# A minibinder against a DUF3168 domain-containing protein

Target, a DUF3168 domain-containing protein from Eubacteriales: MLSVWNKVNKRMMQKLKTDPDAPYPKLYLTSTDLSGAPTQLPCLYIKSLGEPTTGRDFQNTQCYITSTIELHAYSAASPNGSQTEARKIMDAAGDVMLGMGYELIAGPYPDNREYFRIIARFRRIVGDGDEL

Starting binder, 88 residues: QSSAEKIAEQAIKLLKKAGVDYDPEEIKKVLESGKSEQKRINKMALFLFEKMTDAYEERKGDKIIEKIKNIGNGINSLKEFAKKVKEV

## The site

The binder's helix 3 lay along a target helix running through Asn6, Lys10, Met13, Lys17 and Thr18. Its helix 4 and the residues beyond reached toward target Tyr28, Ser31 and Gln40. All complexes here were modelled, and every binding outcome is a prediction drawn from them. Each design made several changes to the parent, the best binder up to that point.

## Helix 3 and its neighbours

Introducing Gln38 to Trp, Phe49 to Trp, Asn73 to Phe and Gly74 to Phe greatly decreased predicted affinity. In helix 3, Gln38 had hydrogen-bonded to the backbone of target Pro25, and Phe49 had rested on target Asn6, Asn9, Lys10 and Met13. Loop residue Asn73 had hydrogen-bonded to target Asn9 and Ser31. No reliable pose emerged, perhaps because the larger rings crowded the interface.

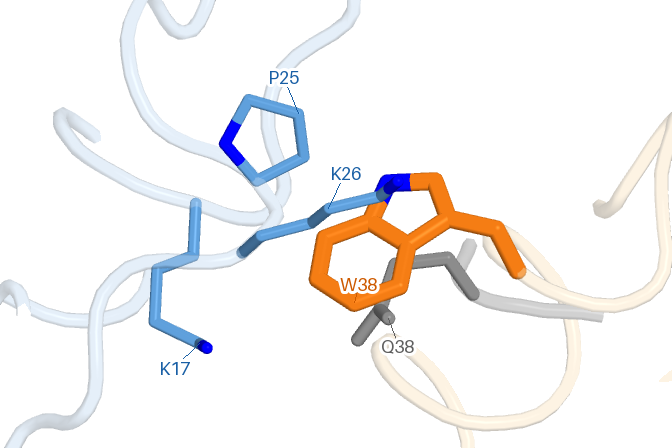
Gln38 to Trp on the parent's pose near target Lys17, Pro25 and Lys26, with the old side chain gray, the new one orange and the target blue. Here and below, any dashes link polar atoms that lie close in one sampled model; the discussion ignores those that don't recur across predictions.

A design with Gln38 to Ile, Asn42 to Arg, Ala45 to Val and Phe49 to Pro was predicted to be far weaker than the parent. It could not be placed with confidence. Asn42 had hydrogen-bonded to the backbone of target Lys17 and Pro25. Proline, besides removing the ring at 49, may have kinked helix 3.

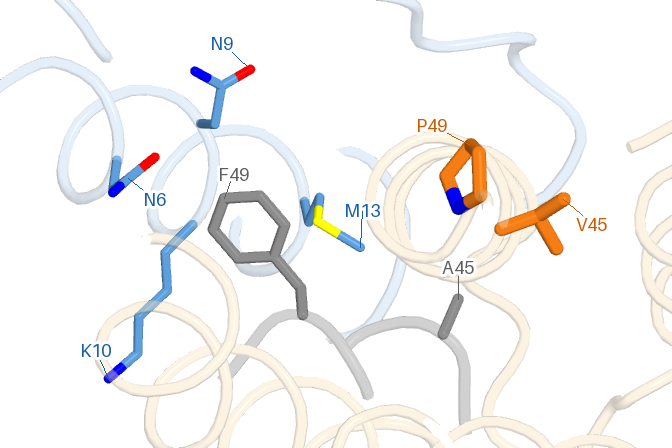
Phe49 to Pro and Ala45 to Val on the parent's pose, with target Asn6, Asn9, Lys10 and Met13.

The predicted consequence of Asn42 to Thr, Leu46 to Ala, Glu50 to Asp and Lys69 to Glu was severely weakened binding. Leu46 had covered target Met13, Gln14 and Thr18, Glu50 had formed a salt bridge with target Lys10, and Lys69 had hydrogen-bonded to target Asn6. Shortening the helix 3 side chains plausibly hollowed out the interface, though the pose was too uncertain to tell.

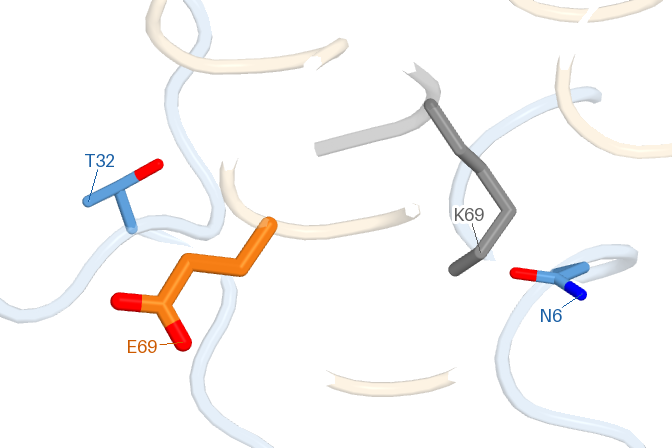
Lys69 to Glu on the parent's pose, with target Asn6 and Thr32.

## Helix 4 and the middle of helix 3

As a result of Gln1 to Ser, Pro24 to Lys and Gly72 to Ser, predicted affinity increased, and this design became the parent. Positions 1 and 24 had no stable target contact, and position 72, in helix 4, only grazed target Met13 before and after. Elsewhere, Asn42 gained contact with target Thr18, and Asn73 and the Gly74 backbone engaged target Leu29, while Asn76 lost its hydrogen bond to target Lys17. The effect may have been indirect, since the changed residues' own contacts did not explain it.

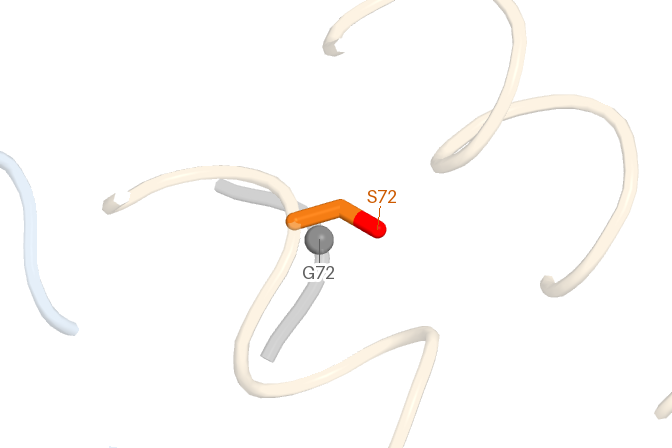
Gly72 to Ser, with no target residue near enough to be drawn.

Asn42 to Leu, Leu46 to Tyr, Phe49 to Leu and Glu50 to Asp were evaluated together, and the prediction was strongly unfavorable. Helix 3 moved to a different surface. Leu42 met target Leu98 and Phe122, Tyr46 hydrogen-bonded to the backbone of target Met90 and Asp91, Leu49 met target Pro108, and Asp50 paired with target Arg87. The original side chains had probably helped specify where the helix docked.

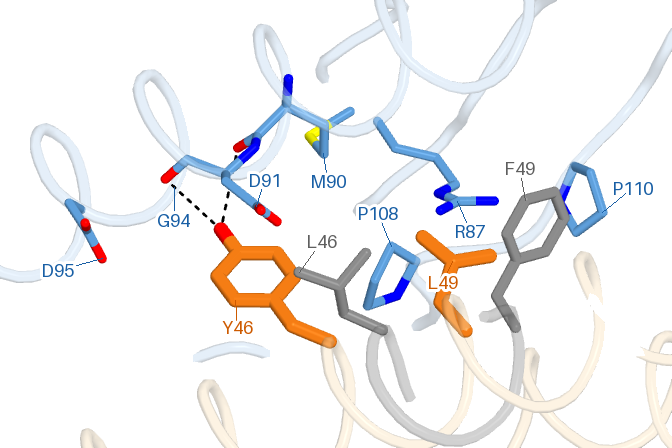
Phe49 to Leu and Leu46 to Tyr, with the parent laid onto the new pose near target Arg87, Met90, Asp91 and Pro108.

In the models, Asp23 to Ser, Lys28 to Leu, Lys69 to Phe and Asn70 to Gln appeared to boost binding, and all were carried forward in a new parent. Positions 23 and 28 stayed off the interface. In helix 4, Lys69's hydrogen bond to target Asn6 gave way to a ring nestled among target Asn9, Met13, Leu29, Thr30, Ser31 and Ile46. Asn70 had simply leaned on target Thr32, whereas the longer Gln70 hydrogen-bonded to both Thr30 and Thr32.

The pose shifted, letting Glu66 hydrogen-bond to the backbone of target Ser31 and Thr32, while Gln38 lost its bond to target Pro25 and Asn73 left target Asn9 and Met13. Burying a ring in a partly hydrophobic pocket with polar partners alongside was a likely source of the gain, although no change was tested alone.

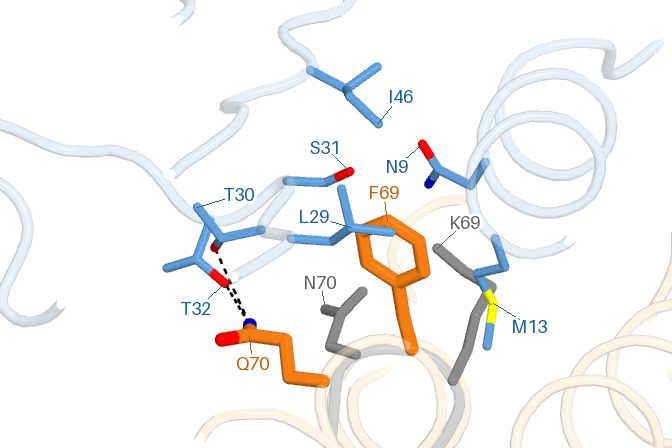
Lys69 to Phe and Asn70 to Gln, with the parent laid onto the new pose near target Met13, Leu29, Thr30, Thr32 and Ile46.

Introducing Arg59 to Lys, Phe69 to Tyr and Gln70 to Leu decreased predicted affinity. Loop position 59 made no steady contact either way. Tyr69 kept most of the ring's contacts but lost target Ile46, possibly because a hydroxyl suited that nonpolar spot poorly. Leu70 still touched target Thr30 but could not hydrogen-bond, and Glu66 lost its backbone bonds to target Ser31 and Thr32.

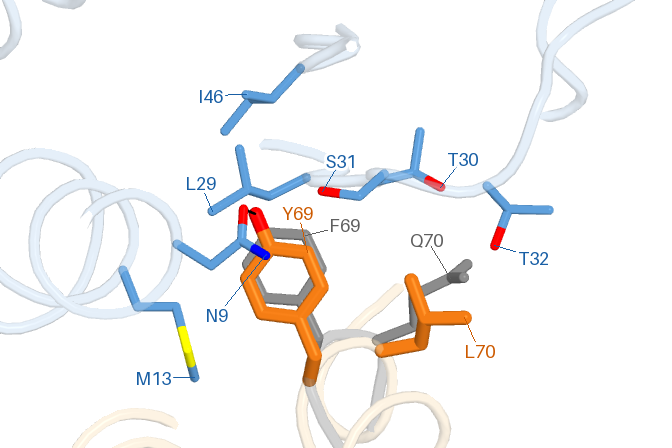
Phe69 to Tyr and Gln70 to Leu, with target Met13, Leu29, Thr30, Thr32 and Ile46.

## Contacts with the target's loops

Against the parent, a design with Lys39 to Glu, Asn42 to Ile and Glu66 to Asp was far weaker in prediction. It found no dependable pose. Lys39 had hydrogen-bonded to the backbone of target Asp19 and Pro20, where a negative charge could be repelled. Isoleucine could not replace Asn42's hydrogen bonds, and Asp66 may have fallen short of target Ser31 and Thr32.

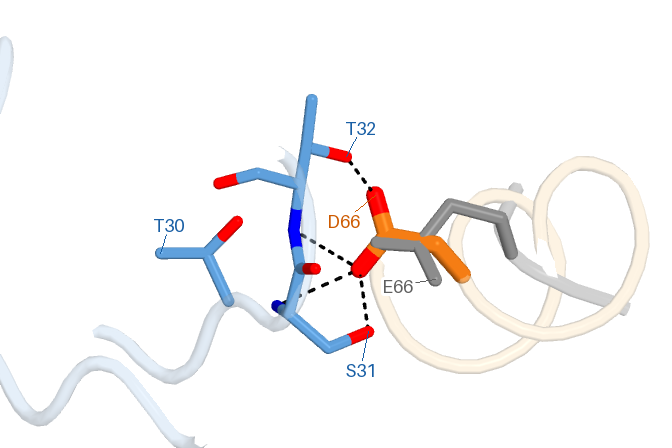
Glu66 to Asp, with target Thr30, Ser31 and Thr32.

The modelled consequence of Phe49 to Met, Glu57 to Asp, Glu66 to Arg and Gly74 to Ala was much weaker binding. The binder's placement became uncertain. Glu57 had been off the interface, and Gly74 had only brushed target Gln40. Likelier causes were the loss of the flat ring against the target helix and the loss of Glu66's carboxylate, whose hydrogen-bond acceptors arginine lacks.

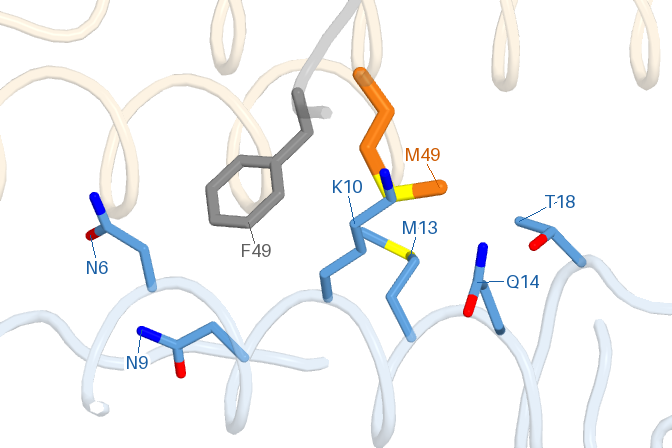
Phe49 to Met, with target Asn6, Asn9, Lys10 and Met13.

With Leu46 to Asn, Phe49 to Val, Arg59 to Tyr and Glu66 to Ala, predicted affinity fell steeply. No credible complex formed. Leu46 and Phe49 had both covered target Lys10 and Met13, and a polar amide and a small valine would probably bury less of that surface. Alanine also removed the side-chain bonds from position 66 to target Ser31 and Thr32.

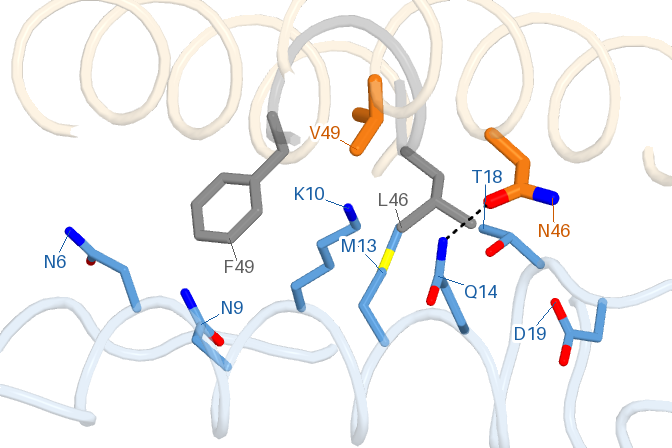
Leu46 to Asn and Phe49 to Val, with target Lys10, Met13, Gln14 and Thr18.

Lys43 to Thr, Lys60 to His and Gln70 to Trp were assessed together, and the computed verdict was highly unfavorable. Thr43 hardly reached target Thr18, on which the lysine had rested, and position 60 stayed off the interface. Trp70 lay against target Thr32 without glutamine's hydrogen bonds. Glu66 also lost target Ser31 and Phe69 lost target Ile46, suggesting that the bulky indole unseated helix 4.

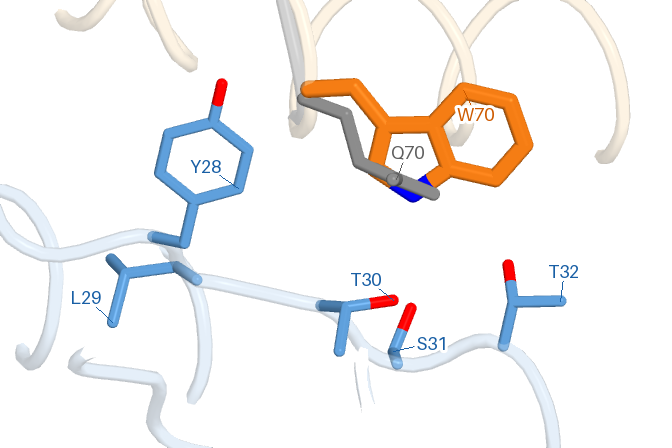
Gln70 to Trp, with target Thr30, Ser31 and Thr32.

In the models, Asn42 to Met, Glu66 to Arg, Phe69 to Met and Gln70 to Asn appeared to compromise binding severely. The pose was unresolved. The changes removed Asn42's amide from beside target Lys17 and Pro25, and altered the helix 4 residues gripping target Leu29 through Thr32, so both helices may have lost their hold.

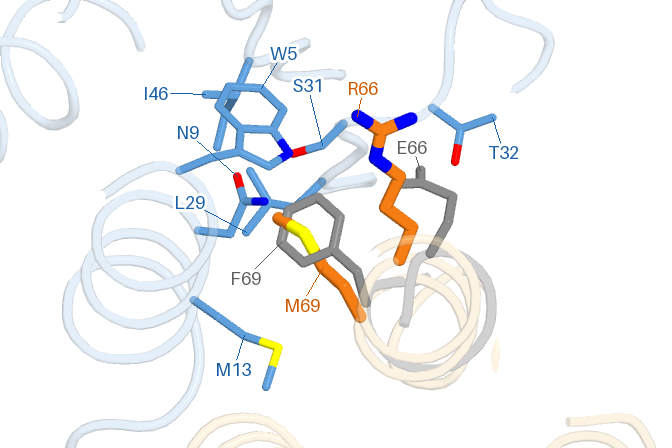
Phe69 to Met and Glu66 to Arg, with target Met13, Leu29, Ser31, Thr32 and Ile46.

## Around target Lys10 and Met13

Introducing Gln38 to Gly, Ala45 to Glu and Gly74 to Ser sharply decreased predicted affinity and left no convincing pose. Gln38 had rested on target Pro25 and Lys26, while Ala45 had merely skimmed target Met13. Glycine may have loosened helix 3, and glutamate may have forced a charge into a tight, nonpolar space.

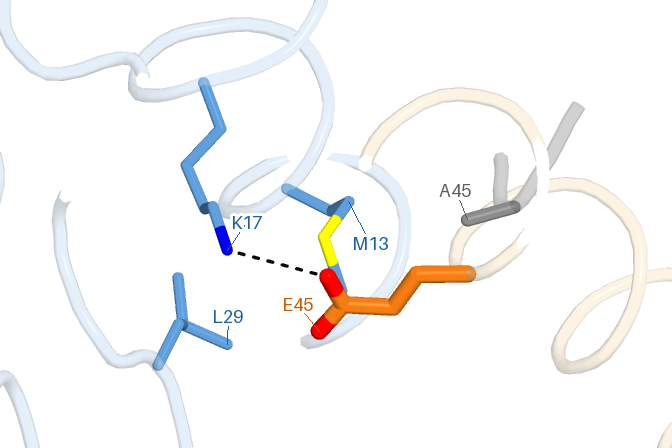
Ala45 to Glu, with target Met13, Lys17 and Leu29.

Next to the parent, a design with Asn42 to Glu, Leu46 to Phe, Glu50 to Asp and Arg59 to Lys was predicted to be much weaker. Glu42 still touched target Lys17 and Thr18 but lost the backbone hydrogen bonds, probably because a carboxylate cannot donate to carbonyls. Phe46 lost target Met13, whereas Asp50 kept the salt bridge to target Lys10. Lys39 and Asn76 gained hydrogen bonds, but Gln38, Lys43 and Glu66 all lost contacts.

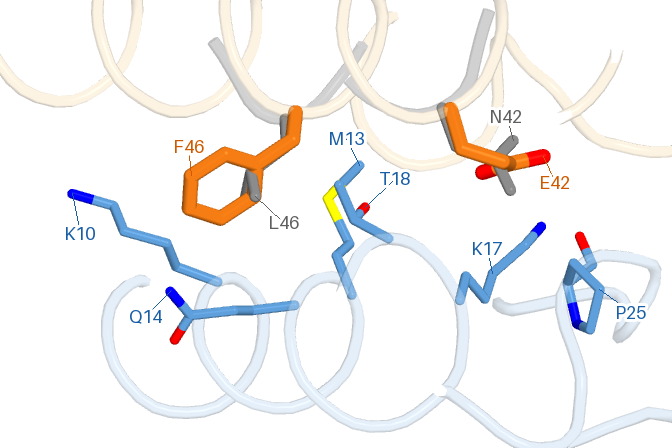
Leu46 to Phe and Asn42 to Glu, with target Met13, Gln14, Lys17, Thr18 and Pro25.

The expected consequence of Ala45 to Trp, Glu50 to Leu and Arg59 to Trp was greatly weakened binding. No pose could be trusted. Leucine could not pair with target Lys10 as Glu50 had, and there was probably no room for tryptophan beside target Met13.

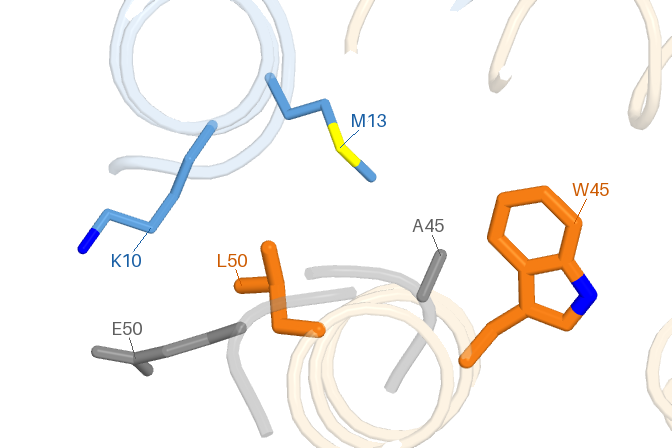
Glu50 to Leu and Ala45 to Trp on the parent's pose, with target Lys10 and Met13.

As a result of Leu46 to Thr, Glu50 to Thr, Arg59 to Thr and Gly74 to Leu, predicted affinity dropped a long way. The docking was ambiguous. Threonine offered neither leucine's reach across target Met13 nor glutamate's charge for target Lys10, and its branched side chain may have destabilized helix 3.

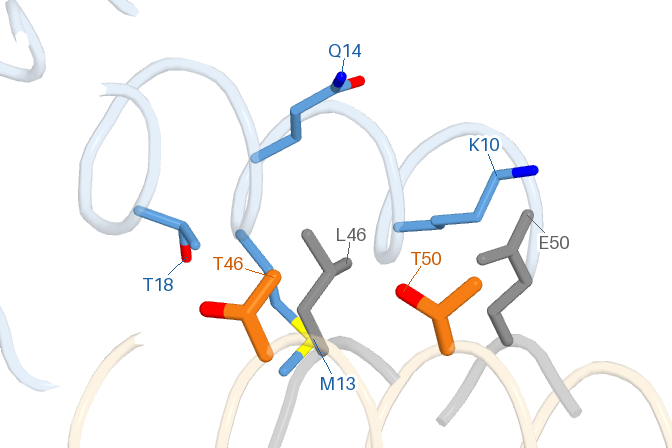
Leu46 to Thr and Glu50 to Thr on the parent's pose, with target Lys10, Met13, Gln14 and Thr18.

Ala45 to Gln, Glu50 to Arg, Lys60 to His and Ser72 to Arg were evaluated, and the prediction was very unfavorable. The model gave no firm placement. Glu50 had paired with target Lys10, and Ser72 by now hydrogen-bonded to target Lys17, so each arginine would probably have faced a like charge.

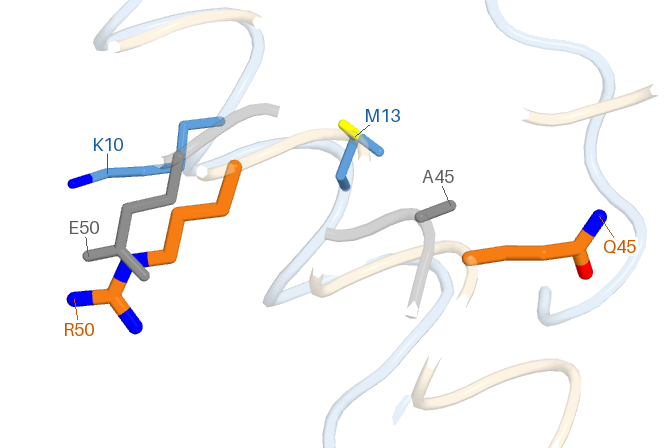
Glu50 to Arg and Ala45 to Gln on the parent's pose, with target Lys10 and Met13.

## Position 65 and its neighbours

In the models, Lys60 to Leu, Ile65 to Val, Phe69 to Tyr and Gln70 to Val appeared to weaken binding greatly. Position 60 remained out of contact, and position 65 still only brushed target Asn6. Tyr69 again missed target Ile46, Val70 lost the hydrogen bonds and scarcely reached target Thr32, and Glu66 lost target Ser31. Unlike the earlier leucine, valine also gave up target Thr30, which might explain the larger drop.

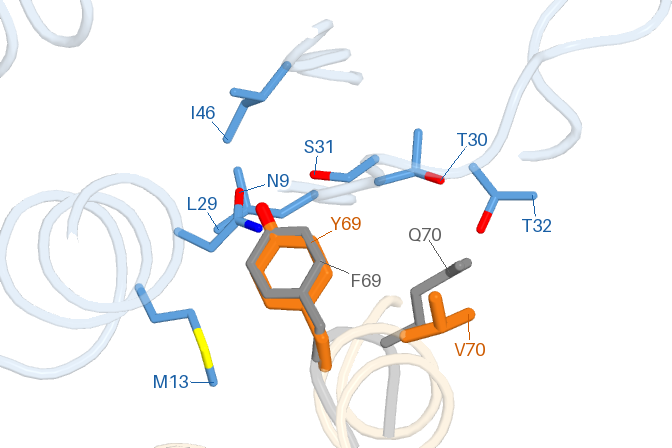
Phe69 to Tyr and Gln70 to Val, with target Leu29, Thr30, Ser31, Thr32 and Ile46.

Introducing Glu50 to Trp, Ile65 to His and Glu66 to Lys heavily reduced predicted affinity, with no well-defined pose. Ile65 had made only slight contact. Losing both carboxylates, one paired with target Lys10 and the other bonded to target Ser31 and Thr32, was the more plausible cause.

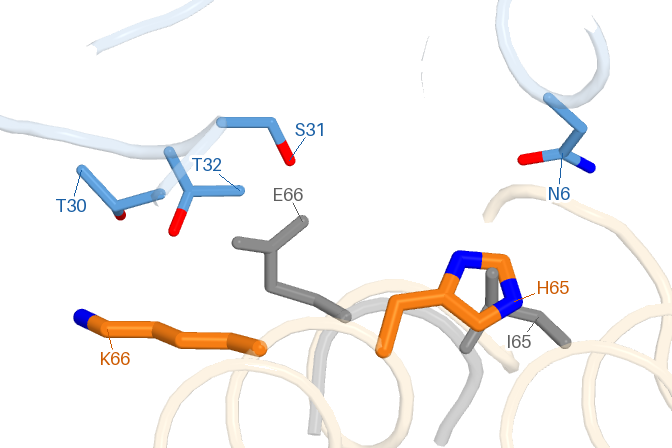
Glu66 to Lys and Ile65 to His, with target Asn6, Thr30, Ser31 and Thr32.

## What the target wants

The best design carried Gln1 to Ser, Asp23 to Ser, Pro24 to Lys, Lys28 to Leu, Lys69 to Phe, Asn70 to Gln and Gly72 to Ser. It had a confidently modelled interface and was predicted to bind far better than the starting binder.

Its sequence: SSSAEKIAEQAIKLLKKAGVDYSKEEILKVLESGKSEQKRINKMALFLFEKMTDAYEERKGDKIIEKIFQISNGINSLKEFAKKVKEV

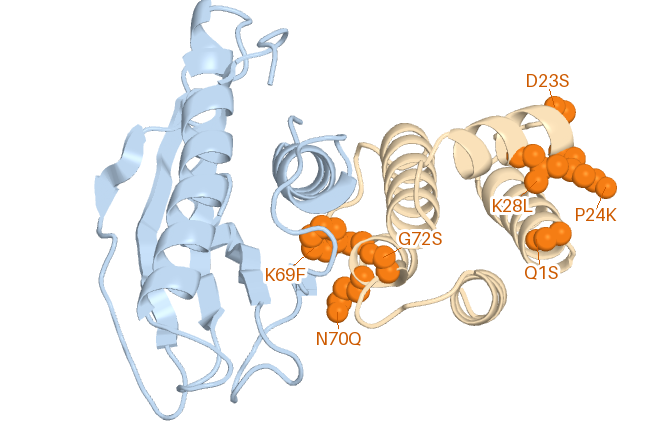
The final complex, with the target pale blue, the binder pale orange and side chains that differ from the start as orange spheres.

Because changes came in groups, the preferences at single positions are inferences. The predictions favor a hydrophobic centre around target Met13, made of binder Leu46, Phe49 and Phe69, with the last reaching target Leu29 and Ile46. Around it, they favor polar side chains matched to their partners: Asn42 for the backbone of target Lys17 and Pro25, an acid at 50 for target Lys10, and Glu66 and Gln70 for target Thr30 through Thr32. Gln38, Lys39 and Lys43 suit the edge near target Thr18 and Pro25, and positions 45, 72 and 74 seem best kept small.

The predictions argue against shrinking the hydrophobic centre or enlarging its side chains, replacing the hydrogen bonds at 42 or 70 with nonpolar bulk, putting positive charge at 50, 66 or 72, and placing proline or glycine in helix 3.